Client: The target is UPF0102 protein Maqu_2464: MAREGSRKLGQHYEGVAARYLESKGIRIIERNVHNRGGEIDLIGMDAEALVFFEVRFRADGALVDPISSVSAVKQQRLVRAASFYLHRHGLWDRVSRIDVIGITPGHSSKYRIQWIKNAIQAD

The starting nanobody is: QVQLQESGGGLVQAGGSLRLSCAASGFTGIFNFSGWYRQAPGKEREFVAAIFIGGETDYADSVKGRFTISRDNAKNTVYLQMNSLKPEDTAVYYCAALATVGGLLYYYWGQGTQVTVSS

Modelled complex:
Amino acid sequence: MAREGSRKLGQHYEGVAARYLESKGIRIIERNVHNRGGEIDLIGMDAEALVFFEVRFRADGALVDPISSVSAVKQQRLVRAASFYLHRHGLWDRVSRIDVIGITPGHSSKYRIQWIKNAIQAD
Amino acid sequence: QVQLQESGGGLVQAGGSLRLSCAASGFTGIFNFSGWYRQAPGKEREFVAAIFIGGETDYADSVKGRFTISRDNAKNTVYLQMNSLKPEDTAVYYCAALATVGGLLYYYWGQGTQVTVSS
Repeated sequence: MAREGSRKLGQHYEGVAARYLESKGIRIIERNVHNRGGEIDLIGMDAEALVFFEVRFRADGALVDPISSVSAVKQQRLVRAASFYLHRHGLWDRVSRIDVIGITPGHSSKYRIQWIKNAIQAD
Repeated sequence: QVQLQESGGGLVQAGGSLRLSCAASGFTGIFNFSGWYRQAPGKEREFVAAIFIGGETDYADSVKGRFTISRDNAKNTVYLQMNSLKPEDTAVYYCAALATVGGLLYYYWGQGTQVTVSS
């Protein structure tokens, strides 16, 4: 894996995701959150629901697999980071979820964007 | 339905100890977060202690060194050991837990248990 600290490139795709989400009615309230539980790419409001977004880019054009879009380890990290955020901000009476935004190259220099809602499944 | 039930509250002299328990029913997983909050008369509910799914803990500054949160996953129960109690610890103590249910993150709350610390 090449250095993932192509932070400029990652920040670019988070911006792409943020603009897409805003065009769909999401209000982005925070970006690039770091806490003791982990990292969260974007946080937004979908009406009254608080949504934590994981942004993923695949330069090779591979589509994000909706069924296994995020590994079990990554899912645990996302849930942990979101839980810590809710705790720190006293957001205990608000419905929350974790979504994934997949970005791949599309036709005519456009991006193909997949929005996978409720990407974390509890058992 | 997920239900949280606190126990172990009561009247205790300053300097004494109490152990609160929070038993969960209707949920077979592991909570993402479990914690204790308290509310004194006329005051807002405030954070006391938390334990996260990976075992990391967090405490309010006012209770550090005196209170200890722990969890028994086999019993689906969270404990708050309260030592060196002070009159200002008097409050209703609430258990809270955060779970992932159907892909959503939900907070659940207990009914509360009274702790009264006499001088």

Consultant: All structures and outcomes here are computed predictions, untested by experiment.

Client: In the binder, CDR1 Asn32 touches target Val79, and CDR3 Leu104 touches target Arg97. Does Asn32Asp with Leu104Phe make a better binder?

Consultant: No, a worse one is predicted, so the starting design remains the parent. Asp32 keeps its contact, and Phe104 adds target Val95 and Asn118. A charge beside valine may be costly, but neither replacement is isolated.

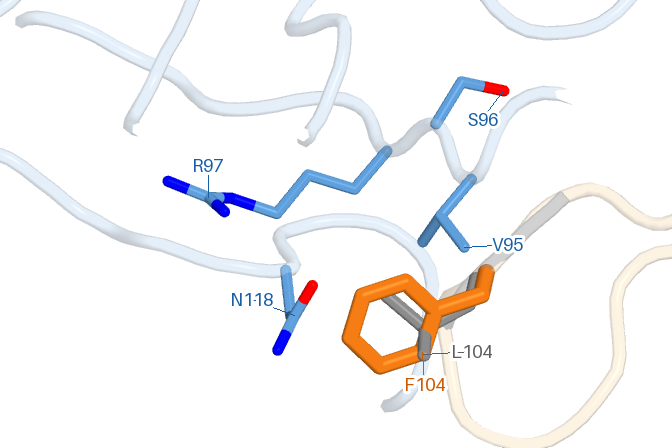
Leu104Phe (old side chain gray, new orange) near target Val95, Arg97 and Asn118 (blue). Here and below, any dashes link polar atoms that lie close in one sampled model; the discussion ignores those that don't recur across predictions.

Client: CDR3 Leu105 lies against the target's Phe52, Leu86 and Ser96, sharing a backbone hydrogen bond with that serine. What is your verdict on Leu105His?

Consultant: Unfavourable; predicted binding drops. No reliable pose emerges, but polar histidine probably suits this greasy patch poorly.

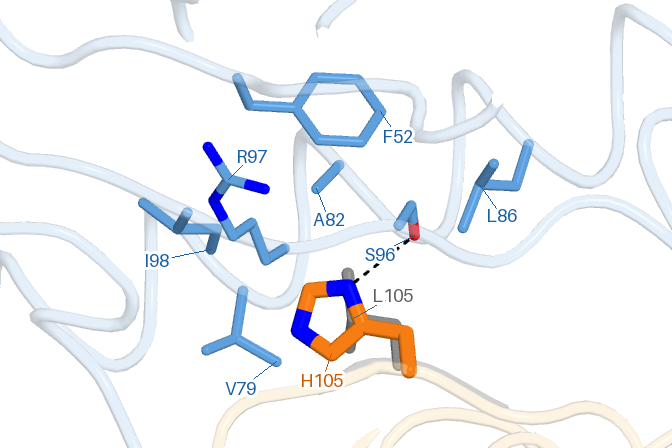
Leu105His with target Phe52, Leu86 and Ser96.

Client: CDR2 Thr57 grazes target Arg36, and CDR3 Tyr107 rests on target Leu91 and Trp92. Does Thr57Asp with Tyr107Val leave binding unchanged?

Consultant: No, modelled binding falls. Asp57 makes a backbone hydrogen bond with target Arg36, while Val107 keeps only Trp92, perhaps being too short to span both partners.

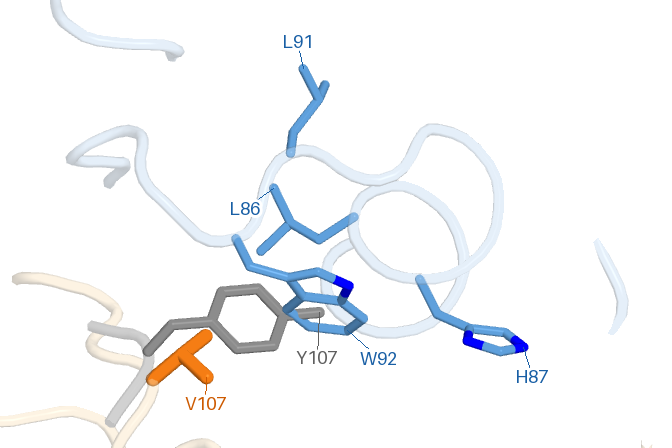
Tyr107Val near target Leu91 and Trp92.

Client: In CDR3, Leu98 contacts target Ser83 and Leu86, and Thr100 meets target Ala122. Does Leu98Asn with Thr100Tyr improve the binder?

Consultant: No, it is predicted to be worse, with no dependable pose. Lost hydrophobic packing or crowding by tyrosine could be responsible.

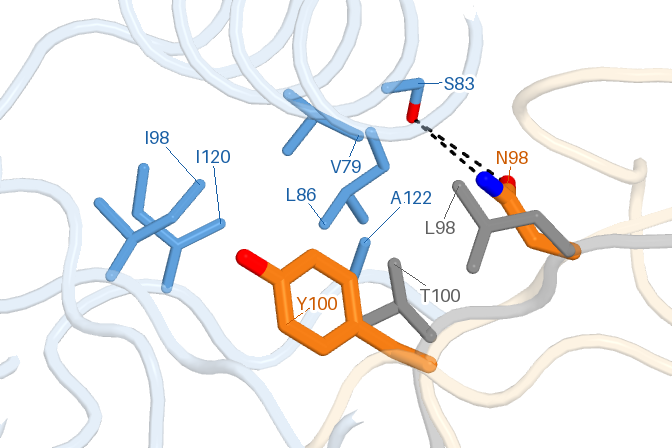
Leu98Asn and Thr100Tyr with target Ser83, Leu86 and Ala122.

Client: CDR3 Gly103 skims target Arg97, Asn118 and Ile120. How do you judge Gly103Glu with Leu98Phe, at that same leucine?

Consultant: Very unfavourable; computed binding falls sharply. The pose is uncertain, though either larger side chain may lack room.

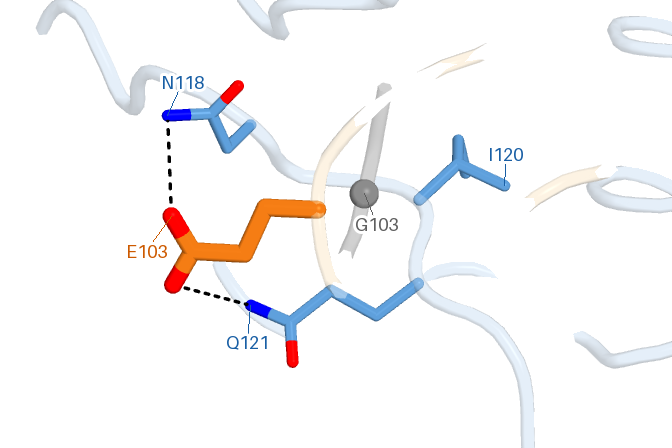
Gly103Glu near target Asn118, Ile120 and Gln121.

Client: CDR1 Phe31 has no steady target contact, while Thr100 touches target Ala122. Is binding unchanged by Phe31Ile with Thr100Ile?

Consultant: No, predicted binding rises, and this variant becomes the parent. Ile31 still lacks a steady partner, but Ile100 reaches target Val79, Ile120, Gln121 and Ala122. That nonpolar packing plausibly helps, though either replacement could contribute.

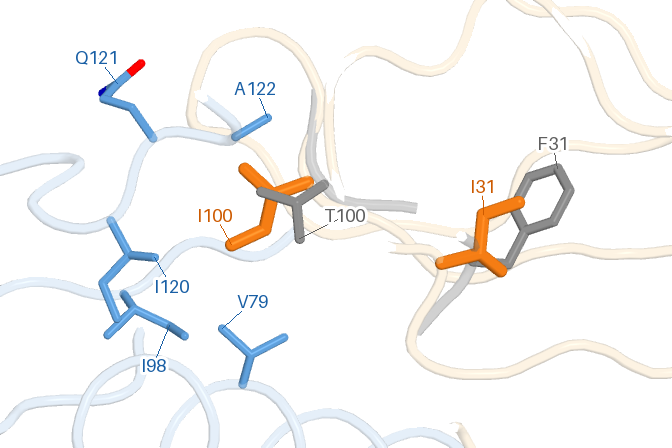
Thr100Ile and Phe31Ile, with target Val79, Ile120 and Ala122.

Client: The binder's Phe52, in CDR2, lies on target Ser83, Phe84 and His87, and Tyr107 now on target Trp92. Does Phe52Asp with Tyr107Lys make a better binder?

Consultant: No, a far worse one is expected. It cannot be placed reliably; charges probably substitute badly for rings against these aromatic residues.

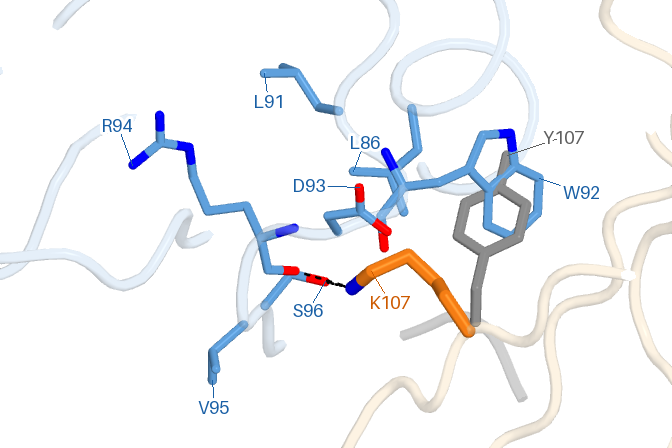
Tyr107Lys near target Leu91 and Trp92.

Client: What about Leu98Ala with Tyr107Phe, where the leucine touches target Ser83 and Leu86, and the tyrosine target Trp92?

Consultant: Unfavourable; modelled binding declines. Phe107 contacts target Ser83, Leu86, His87 and Trp92, but Ala98 hardly reaches Ser83. The ring may not compensate for the gap alanine leaves.

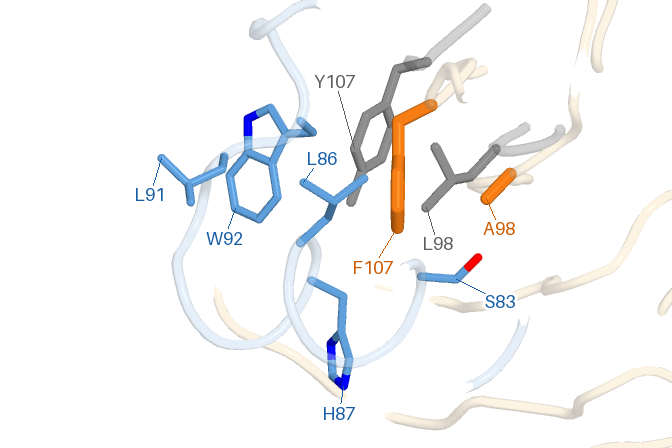
Leu98Ala and Tyr107Phe with target Ser83, Leu86 and Trp92.

Client: Binder Ile100 touches target Val79 and Ile120 through Ala122. Does Ile100Val leave binding unchanged?

Consultant: Yes, about the same in the prediction, so the parent keeps isoleucine. Val100 retains only target Val79, suggesting the other contacts are dispensable.

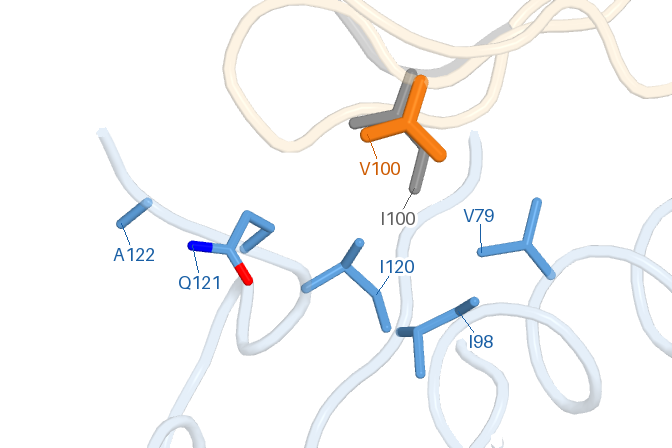
Ile100Val near target Val79, Ile120 and Ala122.

Client: CDR3 Gly102 just brushes target Gln121. Does Gly102Leu improve the binder?

Consultant: No, predicted binding is much the same, and glycine stays. Leucine also only brushes that glutamine, so it probably buries little surface.

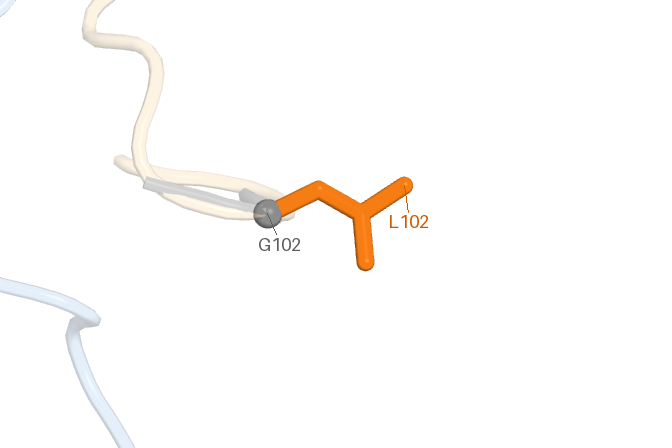
Gly102Leu, with no target residue close enough to draw.

Client: CDR3 Tyr106 leans on target Val95. What is your verdict on Tyr106Ser?

Consultant: Favourable; computed binding goes up, making this the parent. Ser106 scarcely touches that valine, but neighbouring Tyr107 regains target Leu91. A small polar residue may let the loop settle better.

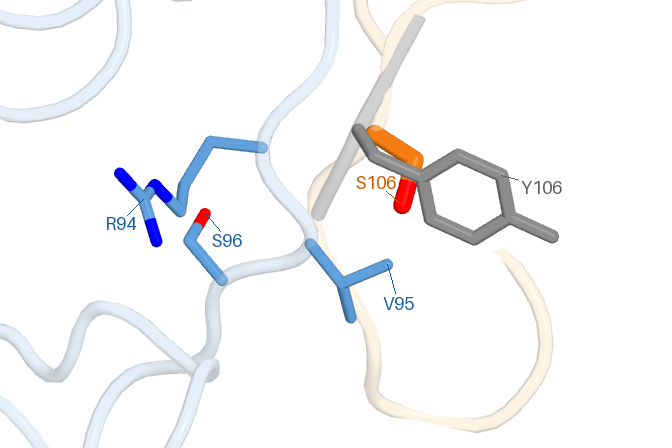
Tyr106Ser beside target Arg94, Val95 and Ser96.

Client: CDR2 Glu56 forms a salt bridge with target Arg80, and Ser106 grazes target Val95. Does binding hold steady with Glu56Tyr and Ser106Val?

Consultant: No, it is predicted to fall. Tyr56 lies against target Arg36 and hydrogen-bonds to it, while Val106 has no stable contact. Losing the salt bridge may matter, as may binder Leu98 slipping off target Leu86.

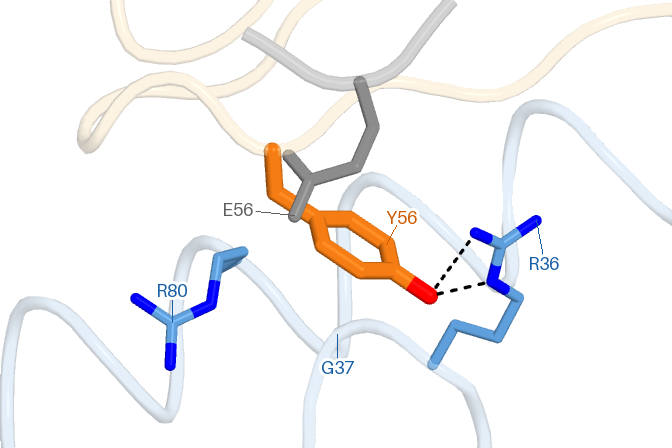
Glu56Tyr with target Arg36 and Arg80.

Client: Binder Tyr107 spans target Leu91 and Trp92. Does Tyr107Leu alone make a better binder?

Consultant: No, a worse one in the model. Leu107 keeps only the tryptophan, which framework Tyr37 loses, and binder Leu105 leaves target Leu86. The tyrosine ring seems to support the surrounding packing.

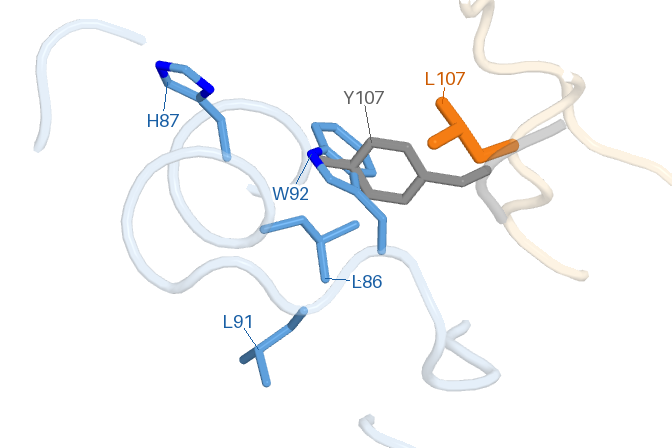
Tyr107Leu near target Leu86, Leu91 and Trp92.

Client: Binder Asn32 touches target Val79, and Leu104 now touches target Val95. How do you rate Asn32Leu with Leu104Ile?

Consultant: Favourable; predicted binding increases, and both enter the parent. Leu32 covers target Val79 and Ser83, Ile104 makes only glancing contacts, and Gly102 gains a backbone hydrogen bond with target Asn118. Better packing on the helix or a shifted CDR3 could explain it.

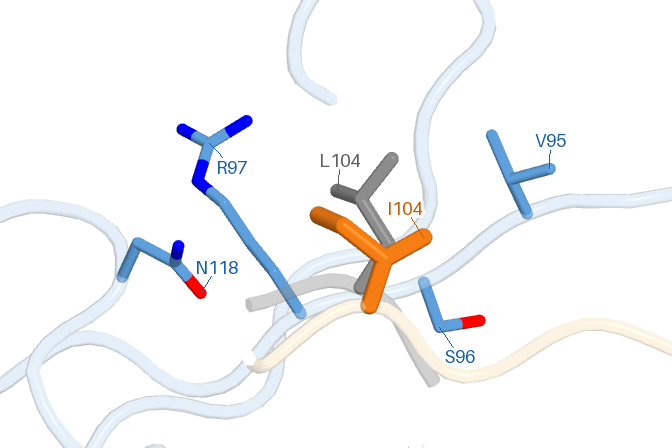
Leu104Ile near target Val95, Arg97 and Asn118.

Client: Binder Leu98 sits on target Ser83 and Leu86, with Ser106 skimming target Val95. Does Leu98Gln with Ser106Leu leave binding unchanged?

Consultant: No, modelled binding drops steeply. Gln98 hydrogen-bonds to target Ser83 but loses Leu86, while Leu106 presses on target Val95 and Tyr107 loses target Leu91. The new polar bonds apparently cannot repay the lost packing.

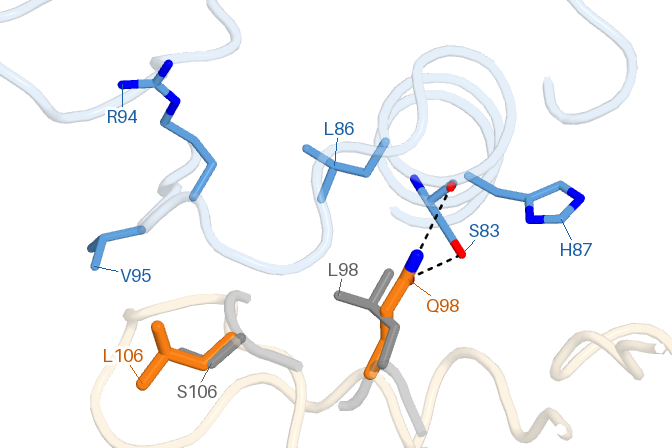
Leu98Gln and Ser106Leu with target Ser83, Leu86 and Val95.

Client: CDR1 Ile30 contacts target Asp123, and binder Phe52 contacts target Phe84 and His87. Does Ile30Tyr with Phe52Glu improve the binder?

Consultant: No, it is predicted to be far worse. Tyr30 only grazes target Gln76. Glu52 keeps target Phe84 and forms salt bridges with Arg36 and Arg80, but binder Glu56 loses its bridge to the latter. Charge pairing seems a poor trade for aromatic packing here.

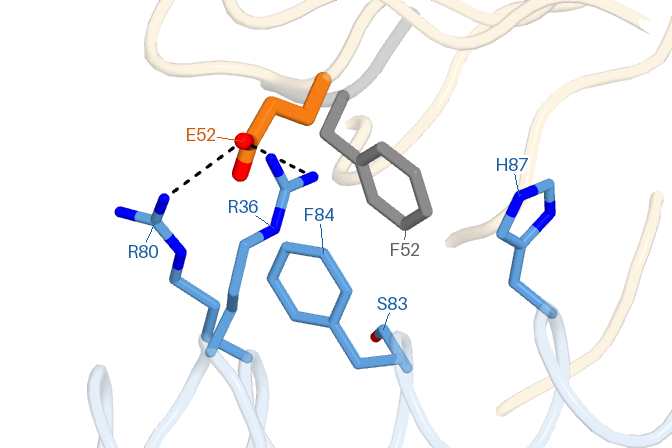
Phe52Glu with target Arg36, Arg80, Phe84 and His87.

Client: In CDR1, Ile30 meets target Asp123, and Phe33 target Ser83 and His87. What is your verdict on Ile30Pro with Phe33Leu?

Consultant: Neutral; computed binding is about flat, and the parent stays. Pro30 brushes target Ala122, and Leu33 keeps target His87. Binder Ile100 regains target Ile120 and Gln121, possibly offsetting the losses.

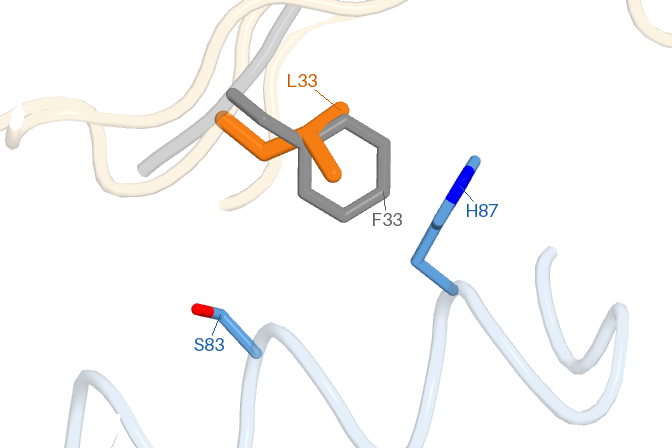
Phe33Leu beside target Ser83 and His87.

Client: Which variant is best overall?

Consultant: The one carrying Phe31Ile, Asn32Leu, Thr100Ile, Leu104Ile and Tyr106Ser, confidently modelled and predicted to bind far better than the start: QVQLQESGGGLVQAGGSLRLSCAASGFTGIILFSGWYRQAPGKEREFVAAIFIGGETDYADSVKGRFTISRDNAKNTVYLQMNSLKPEDTAVYYCAALAIVGGILSYYWGQGTQVTVSS

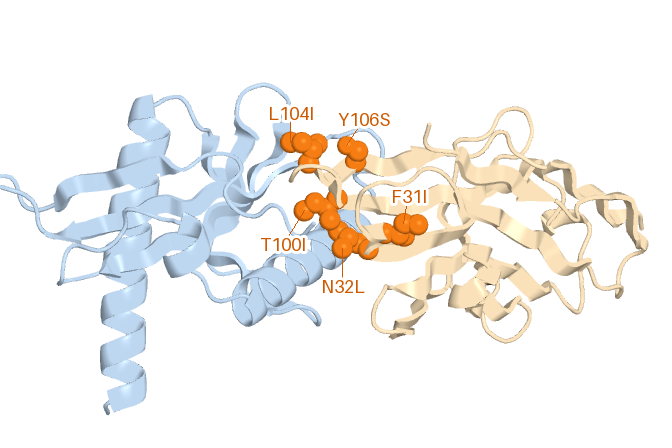
The final complex, target pale blue and binder pale orange, with side chains differing from the start as orange spheres.

Client: What does this target want from a binder?

Consultant: The predictions favour aliphatic side chains at binder positions 32 and 100, around target Val79, and leucines at 98 and 105, against target Leu86. They favour aromatics along that helix and the following loop: binder Phe52 on target Phe84 and His87, and Tyr107 on target Leu91 and Trp92, with framework Tyr37 and Trp109 sharing that tryptophan. Polar support includes binder Glu56 pairing with target Arg80 and Leu105's backbone bonding to target Ser96, while small serine suits binder position 106.

They argue against histidine at binder position 105 and non-aromatic residues at 107. Acids at 52 and any of the tried departures from leucine at 98 also look unwise, though that evidence comes only from paired replacements.